The surface that the binder covers on its target, a carboxymuconolactone decarboxylase, is mostly helical. It mixes aromatic and aliphatic side chains with charged ones, and takes in the loop at the N-terminus.

Target sequence: MKSTLNTFQTEAPDVAKAFDNLVEALKSTTGLDAKTKQLIYISMKASTGDSTSVFFHVKMAKKLGATREEIKDTILITLTVCGLKGVSSCLQTALDAYDND

The binder is an antibody Fv that starts as: VH: QVQLPESGPRLVKPSETLSLTCSVSGESISNSKYAWTWIRQHPGKGLEWIGNIDHSGSTDYSPSLKTRLTISIDTSKNQFYLRLNSATAADTAVYYCARAKLLILDKRSYTFWLDVWGQGTTVTVSS VL: DIVMTQSPLSLPVTPGEPASISCRSSQSLKYKPGIHLLDWYLQKPGQSPQLLIYLAQLQASGVPDRFSGSGSGTYFTLKISRVEAEDVGVYYCMQTFQDPPTFGQGTKVEIK

Predicted structure:
Amino acid sequence: MKSTLNTFQTEAPDVAKAFDNLVEALKSTTGLDAKTKQLIYISMKASTGDSTSVFFHVKMAKKLGATREEIKDTILITLTVCGLKGVSSCLQTALDAYDND
Amino acid sequence: QVQLPESGPRLVKPSETLSLTCSVSGESISNSKYAWTWIRQHPGKGLEWIGNIDHSGSTDYSPSLKTRLTISIDTSKNQFYLRLNSATAADTAVYYCARAKLLILDKRSYTFWLDVWGQGTTVTVSS
Amino acid sequence: DIVMTQSPLSLPVTPGEPASISCRSSQSLKYKPGIHLLDWYLQKPGQSPQLLIYLAQLQASGVPDRFSGSGSGTYFTLKISRVEAEDVGVYYCMQTFQDPPTFGQGTKVEIK
Repeated sequence: MKSTLNTFQTEAPDVAKAFDNLVEALKSTTGLDAKTKQLIYISMKASTGDSTSVFFHVKMAKKLGATREEIKDTILITLTVCGLKGVSSCLQTALDAYDND
Repeated sequence: QVQLPESGPRLVKPSETLSLTCSVSGESISNSKYAWTWIRQHPGKGLEWIGNIDHSGSTDYSPSLKTRLTISIDTSKNQFYLRLNSATAADTAVYYCARAKLLILDKRSYTFWLDVWGQGTTVTVSS
Repeated sequence: DIVMTQSPLSLPVTPGEPASISCRSSQSLKYKPGIHLLDWYLQKPGQSPQLLIYLAQLQASGVPDRFSGSGSGTYFTLKISRVEAEDVGVYYCMQTFQDPPTFGQGTKVEIK
């Protein structure tokens, strides 16, 4: 295993803390239910090719009742935004995260 | 069903090499989704990570053991191994092998969790 | 090295009651928003450890819903909503944020 250094947290702890507070505030908004927030977040992360975030949030979405077809569609709609980047980086990861405990 | 029995001598004399084998069944040791881990449990000191090895032979070692430690893999036998040179009484422990499910974080780093464990083997370092 | 400190070290329980174990790290274990590199293991008497929770809050395969993990940054909690007799053993947290990975000292859960 390689060590994971989080340069952001170590070099800018006050900014990292402010970002954490923003994230917490966003979790408390009520315009969307928790499952819908997860699916939207998965799609945004897939569009950037962030497969680690996709893995984690697919697990969270499944806990909240998302179906395999909902996860697949969430990745597929990124085709209209980023071409193949989301699918190539994240579709297998998303389906594996859903299918495997 | 994945199983990870550990084997090797249970008594090791001081200054000799502690050597253990983990035999993997039910899963290919070459599967790139996993790395293979040694953990030890000291009486009264709890659990200690020793190191990981992946299918390509790439290793990560505990810094405190690194100068005495070799972990190796033989994909044809579906086994991986622990060698710890210059054993002392402090190396007395239960040794576990485990399967590490990998999550790649970026090109040069990963995280993992130990989703399958062997049953453990006690090694005593004593005259 | 990141030091992992568990509390309590010993936890007597009555079956049917809730239980809570905490784990503190000497440094943040946050990789990304919502993602913390901390896992929980249970070692039942006479057995090897088994994975309960990974990435702070995801249940491993076959783990009952009564086990849940939470926390962020440097403070993490494992909760058992209704303890059962088979839940006795030693619970360990483990961080994989920084080399070397390190474990907490363990929390022994036993029936009182």

Every structure here is computed, and every effect on binding is a judgement from a model's rating of the interface, not a measurement. Numbering is sequential along each chain. Binder residues are marked VH or VL, and unmarked residues are the target's. Each candidate is made from the best design so far, called the template.

We begin in CDR-L2. Relative to the template, VL p.Leu58Phe makes the Fv a poorer predicted binder. The leucine rests against Phe56, Lys59 and Met60, and the ring keeps these partners while reaching Lys63. VL Tyr54 gains contacts too, but VL Gln57 loses Met60 and its backbone hydrogen bond to Lys63. The bulkier residue may be crowding its neighbour.

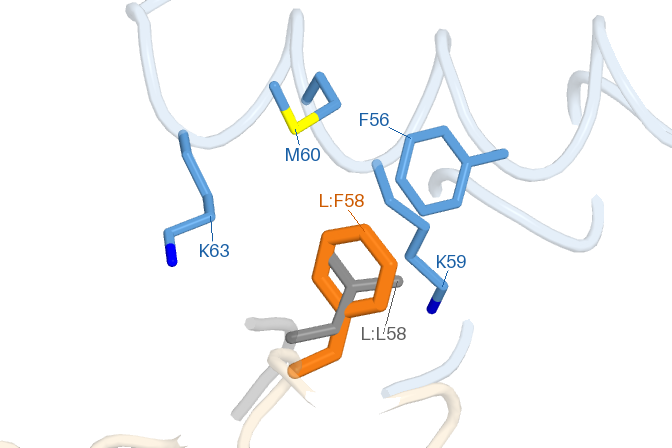
VL p.Leu58Phe, with the old side chain gray, the new one orange, and target Phe56, Lys59, Met60 and Lys63 blue. Each close-up shows one of several predicted models, with close polar atoms joined by dashes; some don't hold up in repeat predictions, and the text doesn't count them.

With VH p.Asp60Asn and VH p.Leu105Ala in place, the target is modelled as engaged about as well as by the template, which stays. The CDR-H2 asparagine gives up the aspartate's contact with Met1, while in CDR-H3 alanine only grazes Thr52, as leucine did. Neither original side chain appears to contribute much here.

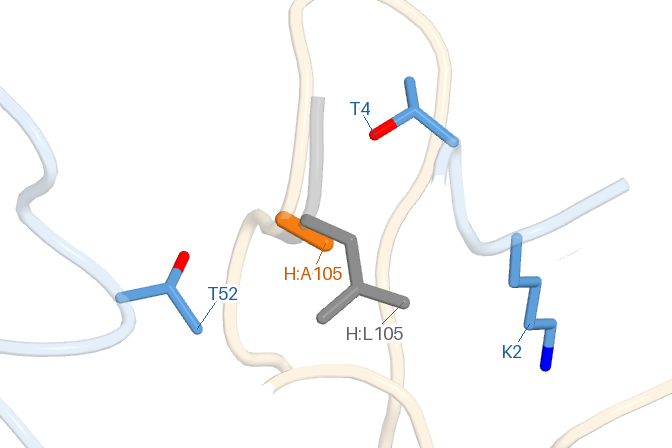
VH p.Leu105Ala near target Lys2, Thr4 and Thr52.

Next, VH p.Ser109Pro in CDR-H3 lowers predicted binding. Serine skims Lys2 and Thr4, whereas proline settles against Met1. However, VH Asp106 now lies near Asp50, and VL Ser61 loses its hydrogen bond to Asp101. Proline restricts the backbone, so it may hold the loop where like charges repel.

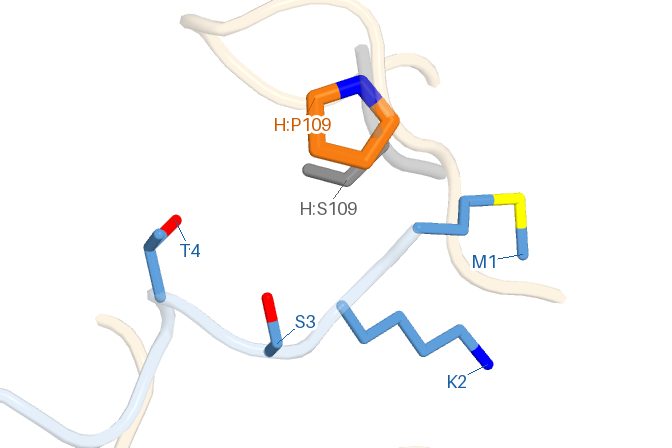
VH p.Ser109Pro beside target Met1 through Thr4.

Under VL p.Pro33Met in CDR-L1, the computed affinity moves upward. Proline lies against Phe19 and Val23; methionine keeps Val23, exchanges Phe19 for Tyr41 and forms a backbone hydrogen bond to His57. A longer nonpolar side chain and a freer backbone plausibly suit this helical patch. This candidate becomes the template.

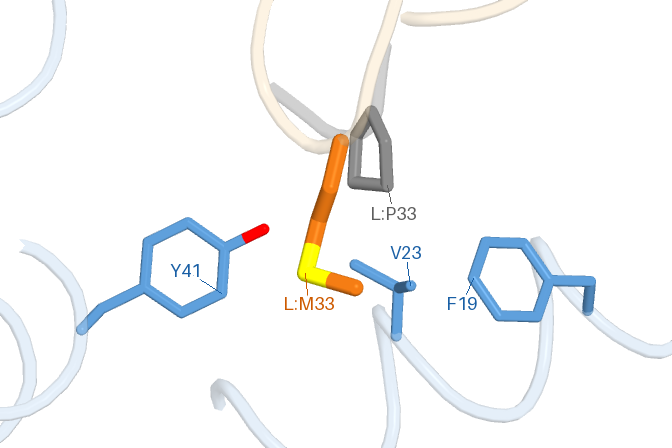
VL p.Pro33Met with target Phe19, Val23 and Tyr41.

Relative to that template, VL p.Ile35Ala makes the Fv a much poorer predicted binder. Either residue at this CDR-L1 position touches Phe56, so the contacts alone do not explain the drop. Alanine probably buries less of the aromatic ring than branched isoleucine does.

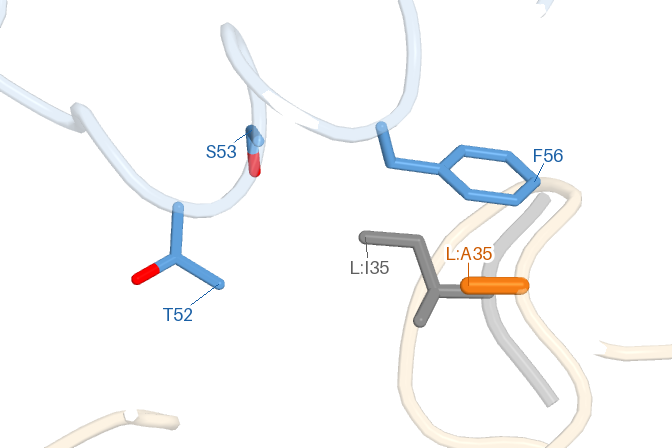
VL p.Ile35Ala with target Thr52, Ser53 and Phe56.

With VL p.Lys32Val and VL p.Tyr54Asp in place, predicted engagement is far worse than the template's. In CDR-L1, valine cannot replace the lysine's salt bridge to Asp50 and merely brushes Ser53. In the framework, the tyrosine's light touch on Lys59 disappears. The lost charge pair is a likely cause, although the two changes cannot be separated.

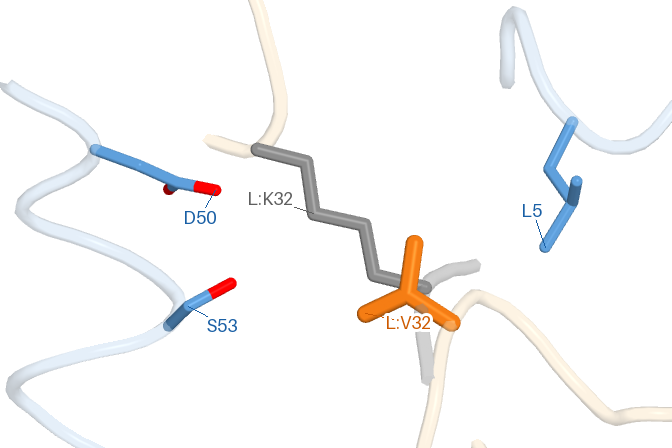
VL p.Lys32Val near target Leu5, Asp50 and Ser53.

In CDR-H3, VH p.Ile104Val keeps predicted binding about steady, and the template is retained. Both residues hydrogen-bond to Thr52 through the backbone, which presumably makes a slightly shorter side chain easy to tolerate.

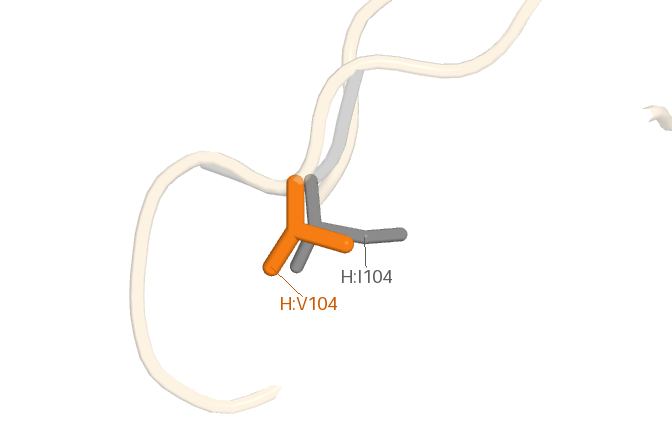
VH p.Ile104Val, with no target residue close enough to draw.

Under VH p.Leu103Ile and VH p.Tyr110Gly, both in CDR-H3, the expected affinity moves sharply downward. Leucine covers Thr52 and Phe55, while isoleucine, branching closer to the backbone, meets Phe55 and Phe56. Glycine loses the tyrosine's backbone hydrogen bond to Lys2, and VL Tyr31 and VL Phe97 both leave Leu5. Altered packing, a floppier loop or both could be responsible.

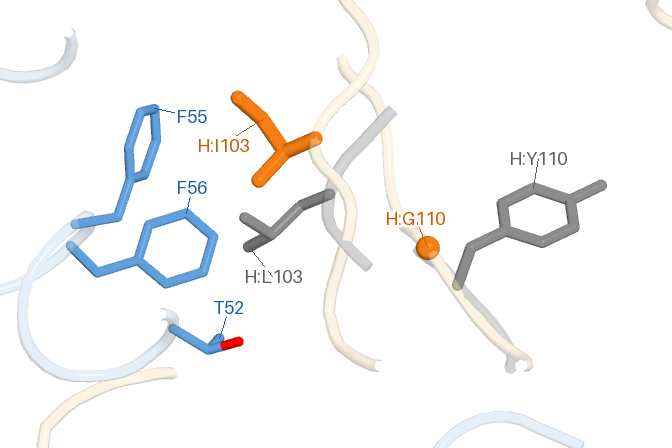
VH p.Leu103Ile and VH p.Tyr110Gly with target Thr52, Phe55 and Phe56.

Compared with the template, VH p.Trp113Val gives a far poorer binder in the prediction. The broad CDR-H3 indole lies against Phe55, but valine finds no lasting contact. The Fv shifts on the target, VH Leu103 leaves Thr52 and Phe55, and VH Ile104 loses its hydrogen bond. We can infer that the tryptophan helps seat the whole loop.

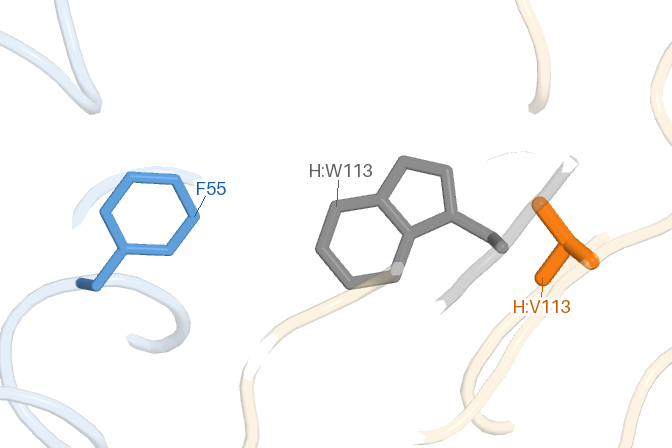
VH p.Trp113Val beside target Phe55.

With VL p.Phe97Leu in CDR-L3, the target is predicted to be engaged worse than by the template. The ring reaches Leu5 and Asn6, whereas leucine only skims Lys2 and Ser3. Being hydrophobic is apparently not enough to hold the N-terminal segment.

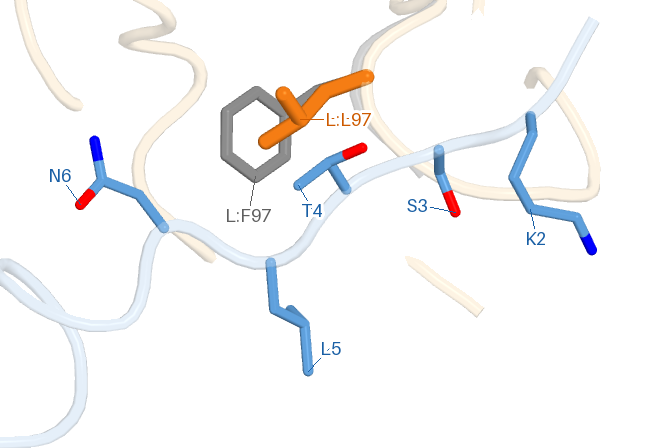
VL p.Phe97Leu along target Lys2 through Asn6.

Back in CDR-L1, VL p.Gly34Phe raises predicted binding. Glycine hardly reaches Phe56, but the new ring nestles among Val23, Lys27, Tyr41, Phe56 and His57. The Fv repositions: VL Met33 gives up Tyr41 and His57, while VL Lys30 picks up Ser3 and Leu5. Burying a ring among largely aromatic and nonpolar neighbours likely outweighs the losses. The change is carried forward.

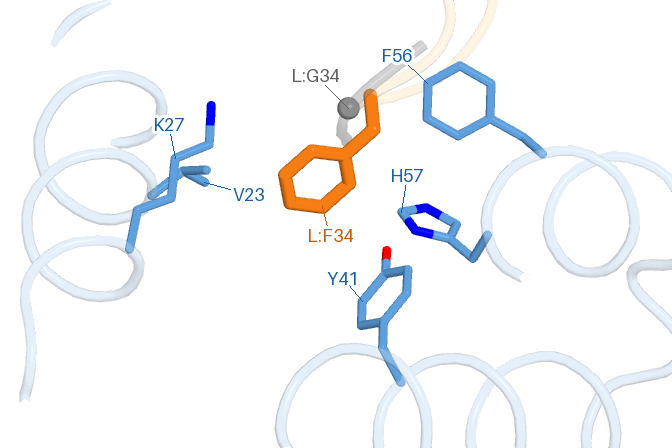
VL p.Gly34Phe with target Val23, Lys27, Tyr41, Phe56 and His57.

Relative to the updated template, VL p.Leu58Met makes the Fv a poorer modelled binder. Methionine keeps the leucine's partners, Phe56, Lys59 and Met60, yet VL Ser61 comes off Asp101 and VL Asp65 loses a salt bridge to Lys63. As with phenylalanine, a longer replacement seems to unsettle the surrounding contacts.

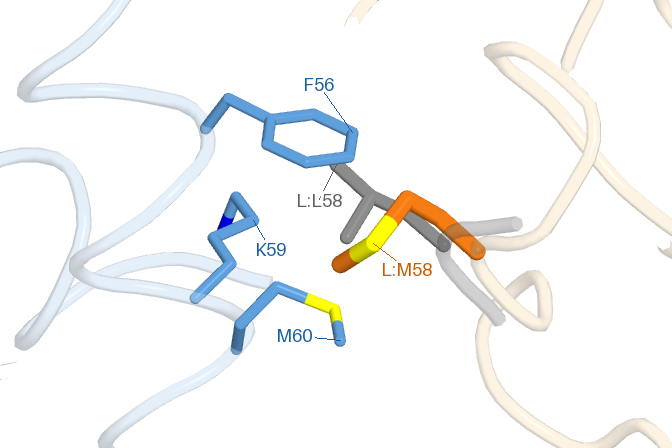
VL p.Leu58Met with target Phe56, Lys59 and Met60.

With VL p.Tyr31Leu and VL p.Phe97Gln in place, computed engagement is better than the template's, and both are kept. Leucine trades the tyrosine's packing against Lys2 for glancing contacts. Glutamine preserves the contacts that phenylalanine now makes with Met1 and Ser3, and adds a main-chain hydrogen bond with Lys2 and a bond to the backbone of Ser3. Satisfying the polar groups of this loop may explain the gain, even though VH Ile104 loses its bond to Thr52, but neither change is tested alone.

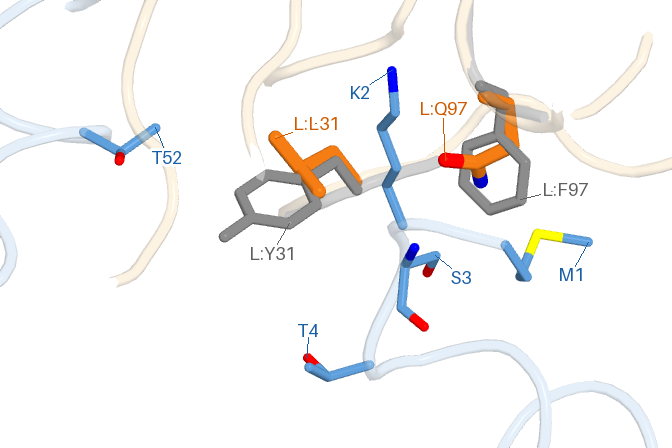
VL p.Tyr31Leu and VL p.Phe97Gln with target Met1 through Thr4 and Thr52.

Under VL p.Ser28Asp and VL p.Met33Pro, the predicted affinity moves upward, and the pair enters the template. Aspartate keeps the serine's hydrogen bond to Gln9 and also presses against that residue, though it sits near the like-charged Asp20. The restored proline holds Phe19 but not the methionine's other partner, Val23. These mixed contacts do not clearly explain the gain, and neither change can take sole credit.

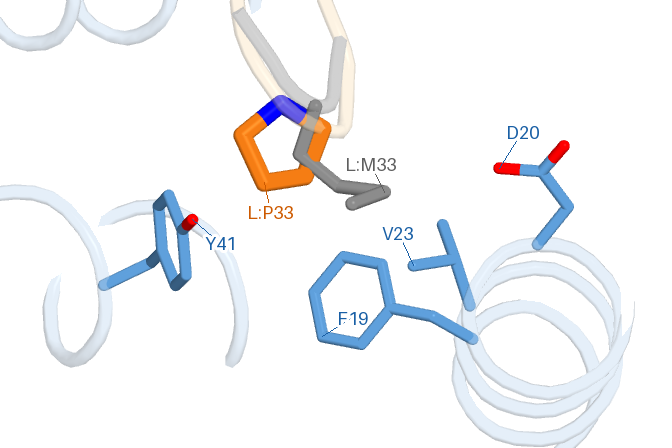
VL p.Met33Pro with target Phe19, Asp20, Val23 and Tyr41.

Here VL p.Pro33Gly greatly lowers predicted binding and is not kept. The contact with Phe19 vanishes, leaving only a faint touch on Val23. Despite some new contacts elsewhere, VH Tyr110 and VL Lys30 lose their backbone hydrogen bonds to Lys2 and Ser3, respectively. Since proline and methionine both serve at this position, glycine probably offers too little nonpolar surface and too much freedom.

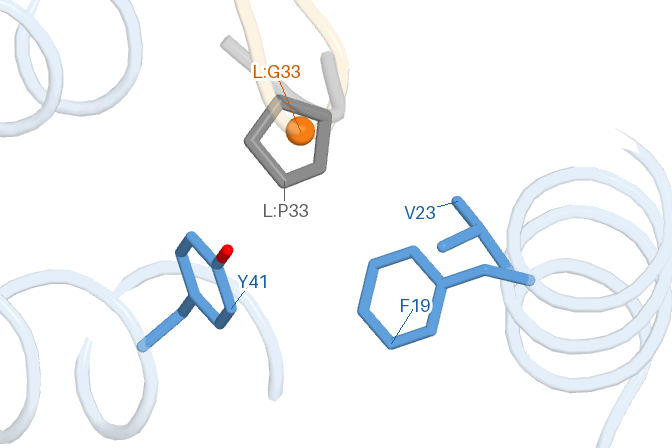
VL p.Pro33Gly with target Phe19, Val23 and Tyr41.

The best design overall carries VL p.Ser28Asp, VL p.Tyr31Leu, VL p.Gly34Phe and VL p.Phe97Gln. Its interface is modelled with confidence, and it is predicted to bind far better than the starting Fv.

Final sequence: VH: QVQLPESGPRLVKPSETLSLTCSVSGESISNSKYAWTWIRQHPGKGLEWIGNIDHSGSTDYSPSLKTRLTISIDTSKNQFYLRLNSATAADTAVYYCARAKLLILDKRSYTFWLDVWGQGTTVTVSS VL: DIVMTQSPLSLPVTPGEPASISCRSSQDLKLKPFIHLLDWYLQKPGQSPQLLIYLAQLQASGVPDRFSGSGSGTYFTLKISRVEAEDVGVYYCMQTQQDPPTFGQGTKVEIK

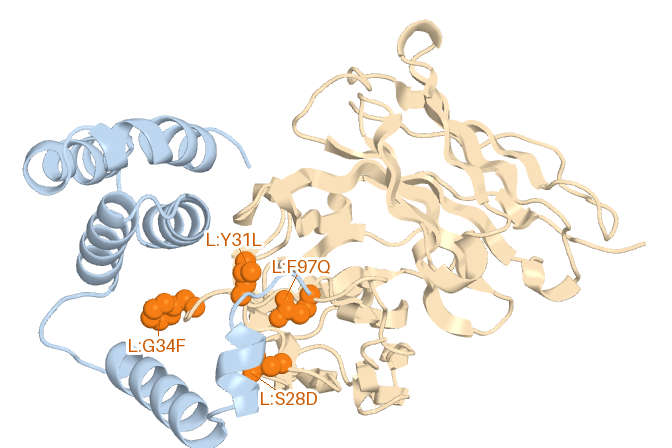
The final complex, with the target pale blue, the binder pale orange and side chains that differ from the start as orange spheres.

What, then, does this target want? The predictions favor well-fitted nonpolar cover for its helices: VH Trp113 and VH Leu103 on Phe55, VL Ile35 and VL Leu58 on Phe56, an aromatic ring at VL position 34 beside Val23, Tyr41 and His57, and proline or methionine at VL position 33. Elsewhere they favor polar partners, with VL Lys32 facing Asp50, VL Gln97 bonding to the N-terminal backbone and VL Asp28 meeting Gln9, although the evidence for these comes from paired changes. They disfavor shrinking VH Trp113 or VL Ile35, lengthening VL Leu58, and placing glycine at VL position 33, leucine at VL position 97 or proline at VH position 109.